A minibinder for a Lactococcus DUF2513 protein, one substitution at a time

The starting design was a 93-residue minibinder that rested its first and third helices against its target, a DUF2513 domain-containing protein from Lactococcus.

Target sequence: MKLNEDCVRAVLLDVEEKYKFGDFLNLKDFEEGNSSMFSEEEIEYTIIRLEEAGFIIATIQWINGAPWHISVGSLTWQGHEFLDNVRDTKIWRETKEVASKAGSVSLSMLATIASSVITKSLGLN

Starting design: SLKKQILELQNEYANGLEKVIKEYVKAVLRSRGLKVSDYEDYYEKAGKEGAEEFKKETNKEIDKIKSLKEARKVFRKIARDMADDFYEELKKQ

Predicted complex (target, then binder):
Amino acid sequence: MKLNEDCVRAVLLDVEEKYKFGDFLNLKDFEEGNSSMFSEEEIEYTIIRLEEAGFIIATIQWINGAPWHISVGSLTWQGHEFLDNVRDTKIWRETKEVASKAGSVSLSMLATIASSVITKSLGLN
Amino acid sequence: SLKKQILELQNEYANGLEKVIKEYVKAVLRSRGLKVSDYEDYYEKAGKEGAEEFKKETNKEIDKIKSLKEARKVFRKIARDMADDFYEELKKQ
């Protein structure tokens, strides 16, 4: 399954908006938020990749090679930094445009591209 | 056989739900400043009762299930719904 960059951004926005100390987010919280346009399977895959990459704190329970229960906590520092970089829709559109020229990019590369796009837009190159 | 494989998968989900329920109880206890070790009988009982209820609920569906793929979908949904409902009720207490 291929990572959907728009789902990545939507999930991170949902985590930021809905996270409360001492509580967990479940898949239903994403199905009701910015991520509502994505399938359950896409949201699950995105959460798994974001946790693996260190953008969010989450616990994923597996049975027979498939995820069955996901609890999402907070954004990490890295997740906050990425989200802040891509929050603006013009920056996000440009980031995706640059990423599409490379074909498929990792979350780490996507974050690097977003940082570069912001630096260029500010004239700091 | 298919039925044997379905029952084995049911047990796996029951055990998974038991674990999740216990972890939810422990998390709520910690958030309230309580010592988890003082509540071992409570969270162990909660976990076992959740697993038992899962089997009771899913037993109603077993005769309708025609494949392992279908079994996984049914059990996953029921287990997830039960875990979510338990967590929401637990937080109200």

Every structure and binding outcome described here was a prediction, with no affinity measurement behind it.

On binder helix 1, Tyr13, Leu17 and Val20 gathered around Trp68, a strand residue of the target. Binder Glu12 and Tyr13 lay against target Ile63, while farther along the helix Tyr24 and Ala27 met target Phe24, and Tyr24 hydrogen-bonded to target His69. On helix 3, Ala79 also touched target Trp68, Arg76 and Arg80 formed salt bridges with target Glu40 and Glu44, and Tyr87 and Lys91 reached Asp23 in a target loop. Each round made one substitution in the running best, initially this design.

Round 1 tried p.Arg76Lys on helix 3, and the variant was expected to bind about as well as the start. Lysine kept the salt bridges to target Glu40 and Glu44, the hydrogen bond to the Pro67 backbone and the contact with Trp68. Either long, positive side chain apparently suited the site, and arginine stayed.

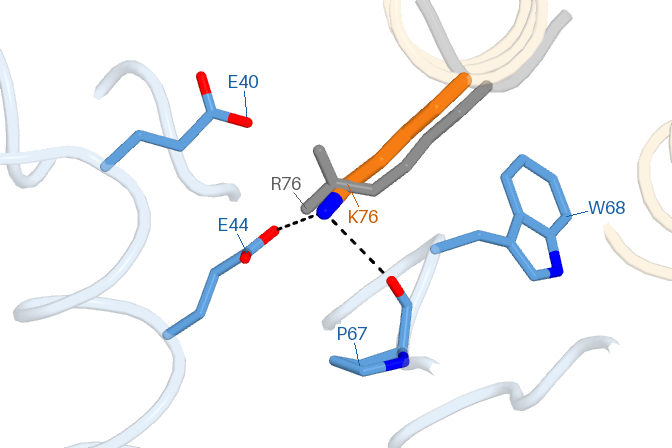
Binder p.Arg76Lys is shown with target Glu40, Glu44, Pro67 and Trp68, with the old side chain gray, the new one orange and the target residues blue. Only one of the repeated predictions is pictured each time, with dashes for its possible hydrogen bonds; the text goes by what most predictions agree on, which may be fewer bonds.

In round 2, p.Asp81His left predicted binding essentially unchanged. This helix 3 aspartate had only grazed target Lys28, and histidine found no lasting partner, so there was little to lose or gain. The substitution was set aside.

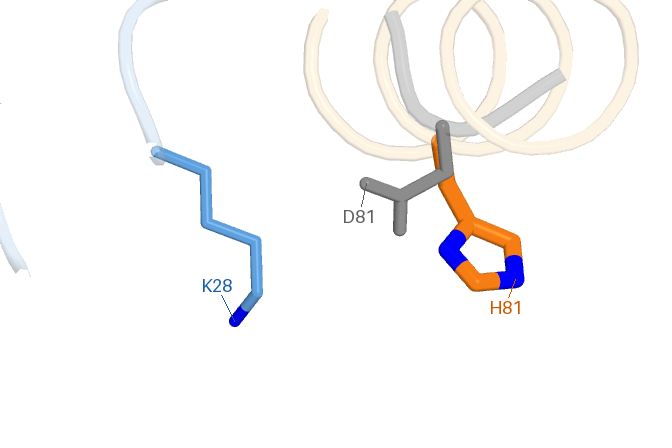
Binder p.Asp81His is shown with target Lys28.

Round 3 introduced p.Tyr13Trp, which was expected to make a far weaker binder. Tyrosine had nestled against target Ile63 and Trp68, but the variant could not be placed reliably, leaving its contacts unknown. The larger ring may not have fitted between helix 1 and the target. Tyrosine was retained.

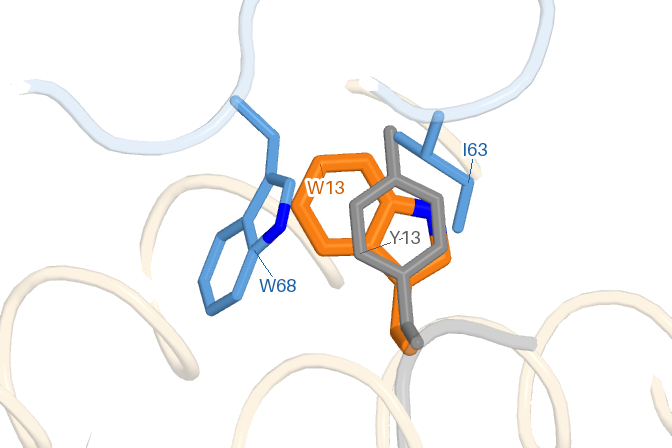
Binder p.Tyr13Trp is shown with target Ile63 and Trp68.

With p.Ser31Lys in round 4, the design was expected to be a stronger binder. Serine had made no consistent contact from helix 1, whereas the longer lysine lay against target Gly22 and formed a salt bridge with Asp23. Binder Tyr87 lost its hydrogen bond to that aspartate, but the new charge pair probably outweighed the loss. This variant became the running best.

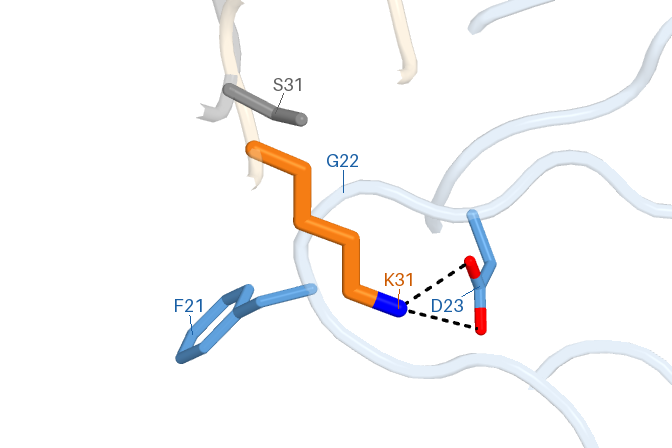
Binder p.Ser31Lys is shown with target Phe21, Gly22 and Asp23.

Round 5 tested p.Arg76Leu, and a weaker binder was expected. Leucine still touched target Trp68, but its hydrocarbon side chain could neither pair with Glu40 and Glu44 nor hydrogen-bond to the Pro67 backbone. Together with round 1, this suggested that the position needed a charged tip as well as a nonpolar stem. Leucine was dropped.

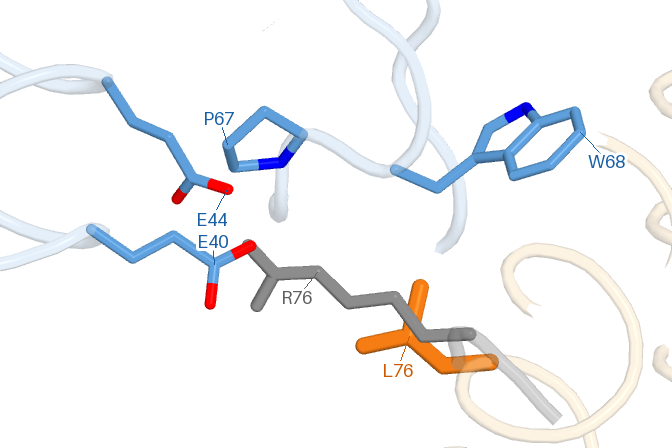
Binder p.Arg76Leu is shown with target Glu40, Glu44, Pro67 and Trp68.

The round 6 variant, p.Lys31Tyr, was expected to bind more weakly than the running best. Tyrosine preserved the contact with target Gly22 but gave up the salt bridge to Asp23. Binder Tyr87 and Lys91 engaged that aspartate instead, apparently without making up the difference. Lysine stayed, its advantage more likely due to charge than to size.

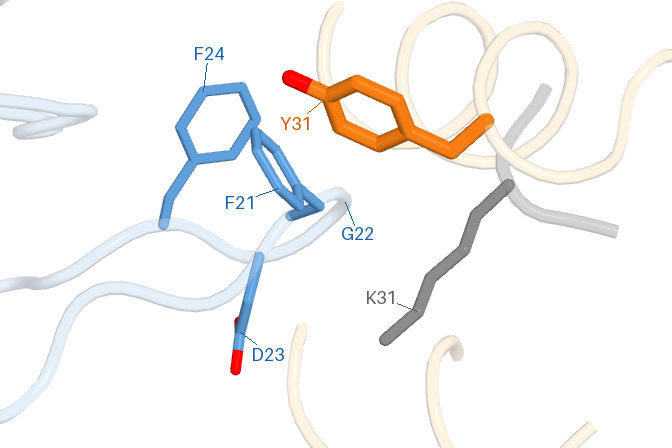
Binder p.Lys31Tyr is shown with target Phe21, Gly22, Asp23 and Phe24.

Round 7 repeated p.Arg76Lys, now alongside Lys31, and the result was expected to be neither a stronger nor a weaker binder. Lysine held on to target Glu44, Pro67 and Trp68 but this time lost Glu40, suggesting that this particular bridge was dispensable. The running best kept its arginine.

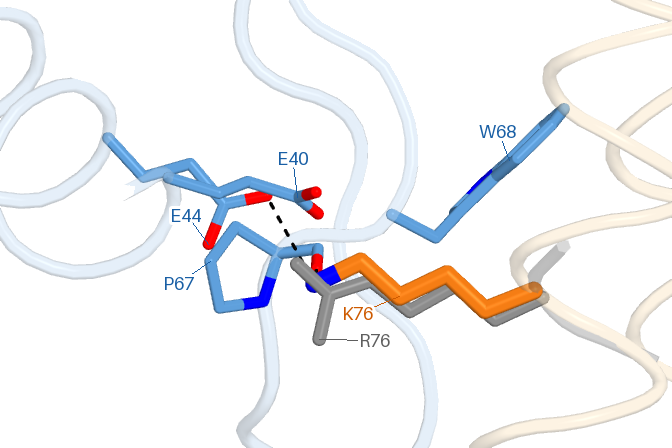
Binder p.Arg76Lys is shown with target Glu40, Glu44, Pro67 and Trp68.

For p.Gly16Ala in round 8, expected binding stayed about level. The added methyl group on helix 1 turned a glancing touch of target Trp68 into closer packing, and binder Tyr24 gained a hydrogen bond to target Ser71. However, binder Glu88 came near the like-charged target Asp29, and binder Arg76 lost target Glu40. These shifts may have cancelled or simply mattered little, and alanine was not adopted.

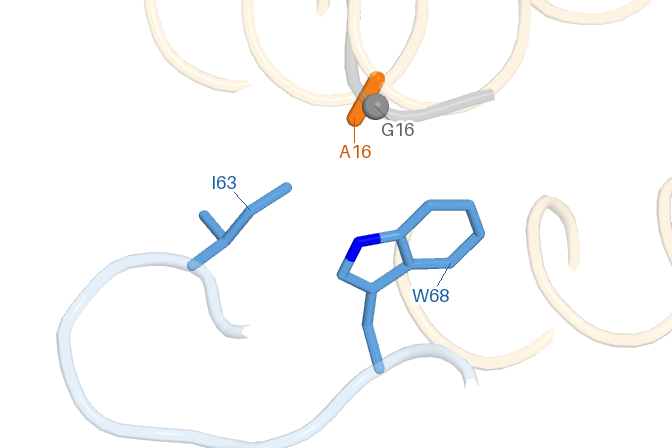
Binder p.Gly16Ala is shown with target Ile63 and Trp68.

Round 9 brought p.Arg72Tyr, with a comparable binder expected. Arginine on helix 3 had brushed target Asn64, and tyrosine merely brushed Ile63, so the ring found no real seat. Binder Leu17 also slipped off target Trp68 at no evident cost. The running best stood.

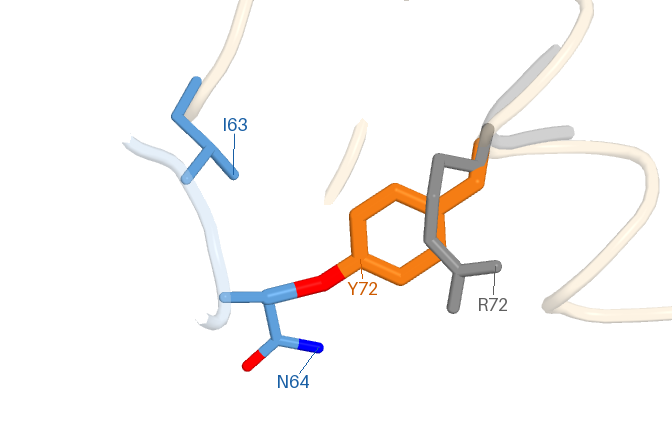
Binder p.Arg72Tyr is shown with target Ile63 and Asn64.

In round 10, p.Tyr87Ile was expected to bind much like the running best. From helix 3, tyrosine had leaned on target Phe24 and hydrogen-bonded to its backbone, while isoleucine only skimmed Asn26 and His69. Other contacts came and went, with binder Leu9 meeting target Asn64 and binder Asp84 leaving target Asn26. The contacts did not clearly explain this tolerance, and tyrosine remained.

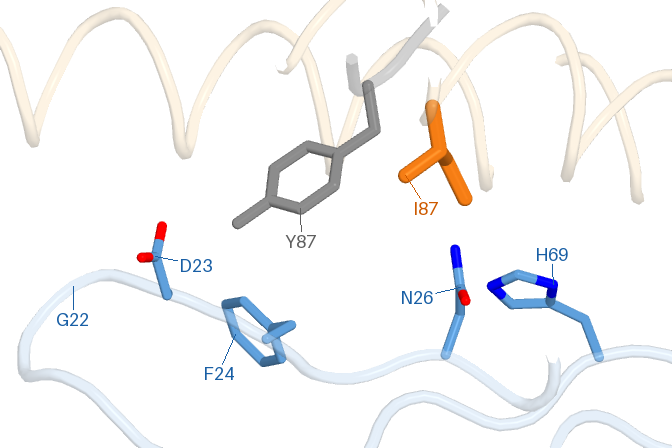
Binder p.Tyr87Ile is shown with target Gly22, Asp23, Phe24, Asn26 and His69.

Round 11 made p.Asp84Leu, and the expectation was a weaker binder. Both side chains reached from helix 3 to target Asn26, so the contacts alone did not account for the decline. A nonpolar group may have been a poorer neighbour for that polar amide. Aspartate was kept.

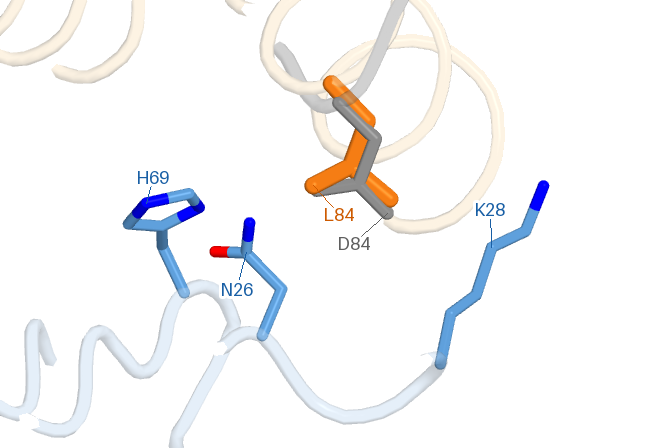
Binder p.Asp84Leu is shown with target Asn26, Lys28 and His69.

After p.Ala83Ser in round 12, no real change in binding was expected. Alanine and serine alike made only marginal contact from helix 3 with target His69, and the new hydroxyl gained no hydrogen bond to the target. Binder Tyr24 stopped packing against His69 without an apparent penalty. Serine was not carried forward.

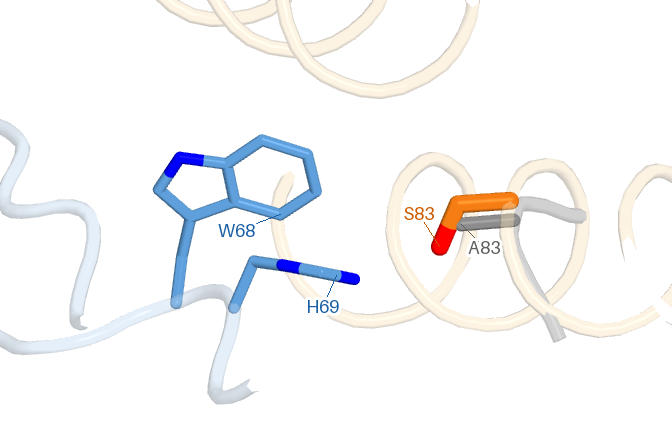
Binder p.Ala83Ser is shown with target Trp68 and His69.

Round 13 tried p.Tyr24Gln, which was expected to yield a stronger binder. Tyrosine had pressed against target Phe24 and His69 and hydrogen-bonded to the latter, yet glutamine scarcely reached His69. Elsewhere, binder Asp84 gained a hydrogen bond to that histidine, and binder Arg76 lost its bridge to target Glu40. The substituted residue's own contacts did not explain the gain, though removing the ring may have let His69 pair with a better partner. Gln24 joined Lys31 in the running best.

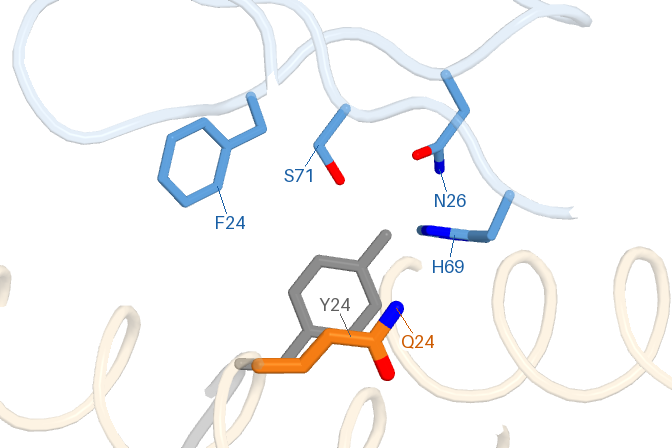
Binder p.Tyr24Gln is shown with target Phe24, Asn26, His69 and Ser71.

The round 14 substitution, p.Asn15Asp, made no appreciable difference to expected binding. Neither residue engaged the target steadily from this point on helix 1, so the added charge probably lay too far away to matter. It was not kept.

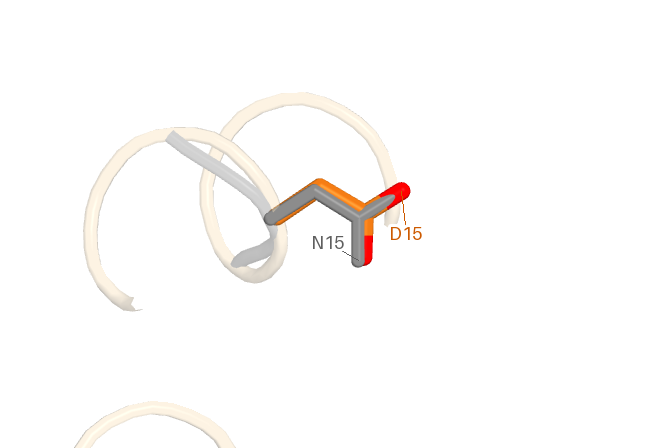
Binder p.Asn15Asp is shown with no target residue near enough to draw.

Round 15 tested p.Glu12Asp, and a binder of similar strength was expected. By then this helix 1 glutamate lay only at the fringe of target Ile63 and Asn64, and the shorter aspartate did the same with the same charge. Glutamate stayed.

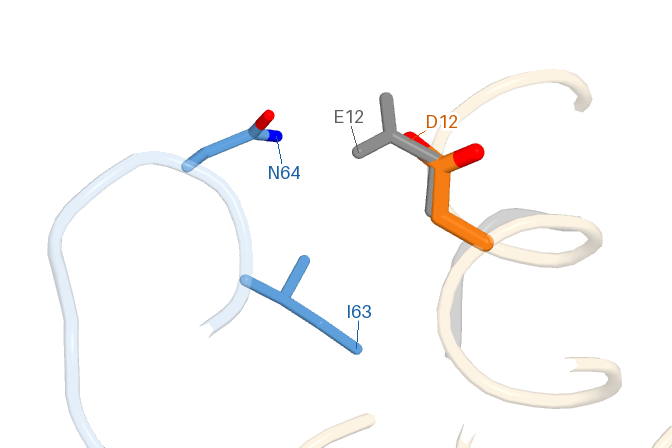
Binder p.Glu12Asp is shown with target Ile63 and Asn64.

In round 16, p.Arg72Gln produced what was expected to be a stronger binder. Arginine had no stable contact in the running best, but glutamine hydrogen-bonded to the backbone of target Ile63 and Asn64. Binder Leu9 also settled against Asn64, and binder Arg80 gained a hydrogen bond to the target Pro67 backbone. A compact amide that can both donate and accept hydrogen bonds plausibly matched this stretch better than arginine or tyrosine had. Gln72 entered the running best.

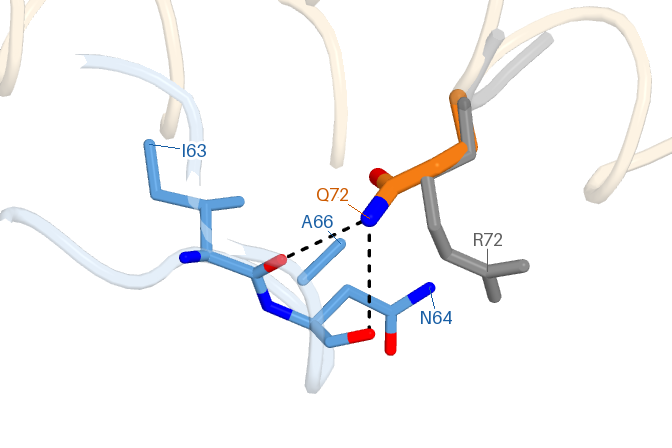
Binder p.Arg72Gln is shown with target Ile63, Asn64 and Ala66.

With p.Arg80Ile in round 17, a far weaker binder was expected. Isoleucine retained contact with target Trp68 but forfeited the salt bridges to Glu40 and Glu44 and the hydrogen bonds to the Pro67 and Trp68 backbone. Along helix 3, binder Asp84 and Tyr87 also lost their hydrogen bonds to target His69 and Phe24, although binder Gln72 gained one to target Asn64. Arginine seemed to anchor this part of the helix, and it was retained.

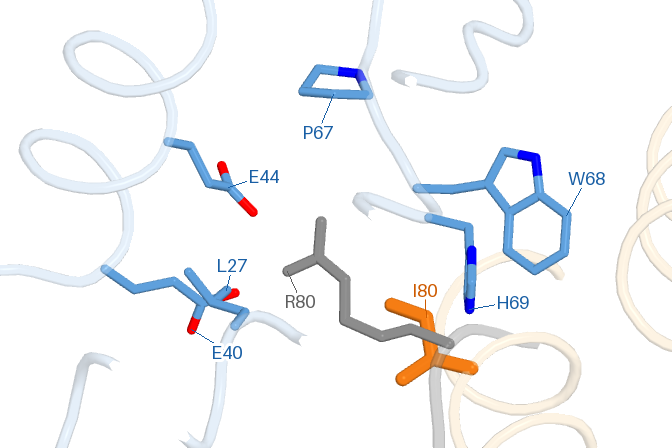
Binder p.Arg80Ile is shown with target Leu27, Glu40, Glu44, Pro67, Trp68 and His69.

The best design overall carried p.Tyr24Gln/p.Ser31Lys/p.Arg72Gln. It was expected to be a far stronger binder than the start, and its interface was modelled with confidence.

Final design: SLKKQILELQNEYANGLEKVIKEQVKAVLRKRGLKVSDYEDYYEKAGKEGAEEFKKETNKEIDKIKSLKEAQKVFRKIARDMADDFYEELKKQ

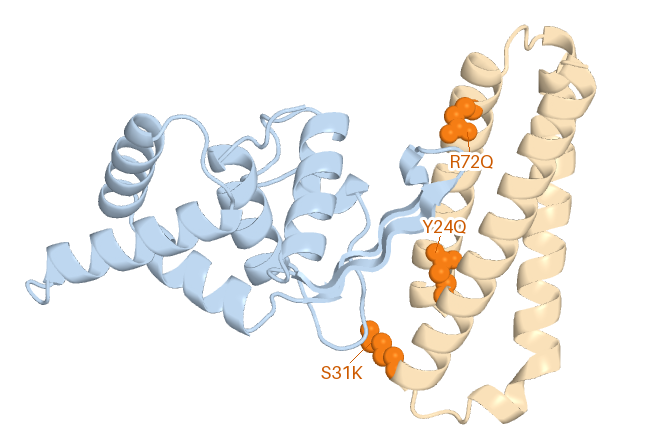
The whole final complex is shown with the target pale blue, the binder pale orange and the side chains that differ from the start as orange spheres.

For this target, the predictions favored a nonpolar core with well-matched polar groups around it. Binder Tyr13, Leu17, Val20 and Ala79 surrounded target Trp68, with tyrosine much preferred to tryptophan at position 13. The acidic patch at target Glu40 and Glu44 called for long, positive side chains: arginine at binder position 80, and arginine or lysine at 76. Target Asp23 was best met by lysine at 31.

The predictions also favored glutamine at binder position 72 against the target backbone, and glutamine at 24 with aspartate at 84 near target His69 and Asn26. The substitutions tried at binder positions 12, 15, 16, 81, 83 and 87 mattered little. The changes to avoid were a larger ring at 13 and the exchange of the charged residues at 31, 76, 80 or 84 for largely nonpolar ones, which weakened predicted binding even when the new side chain still touched the target.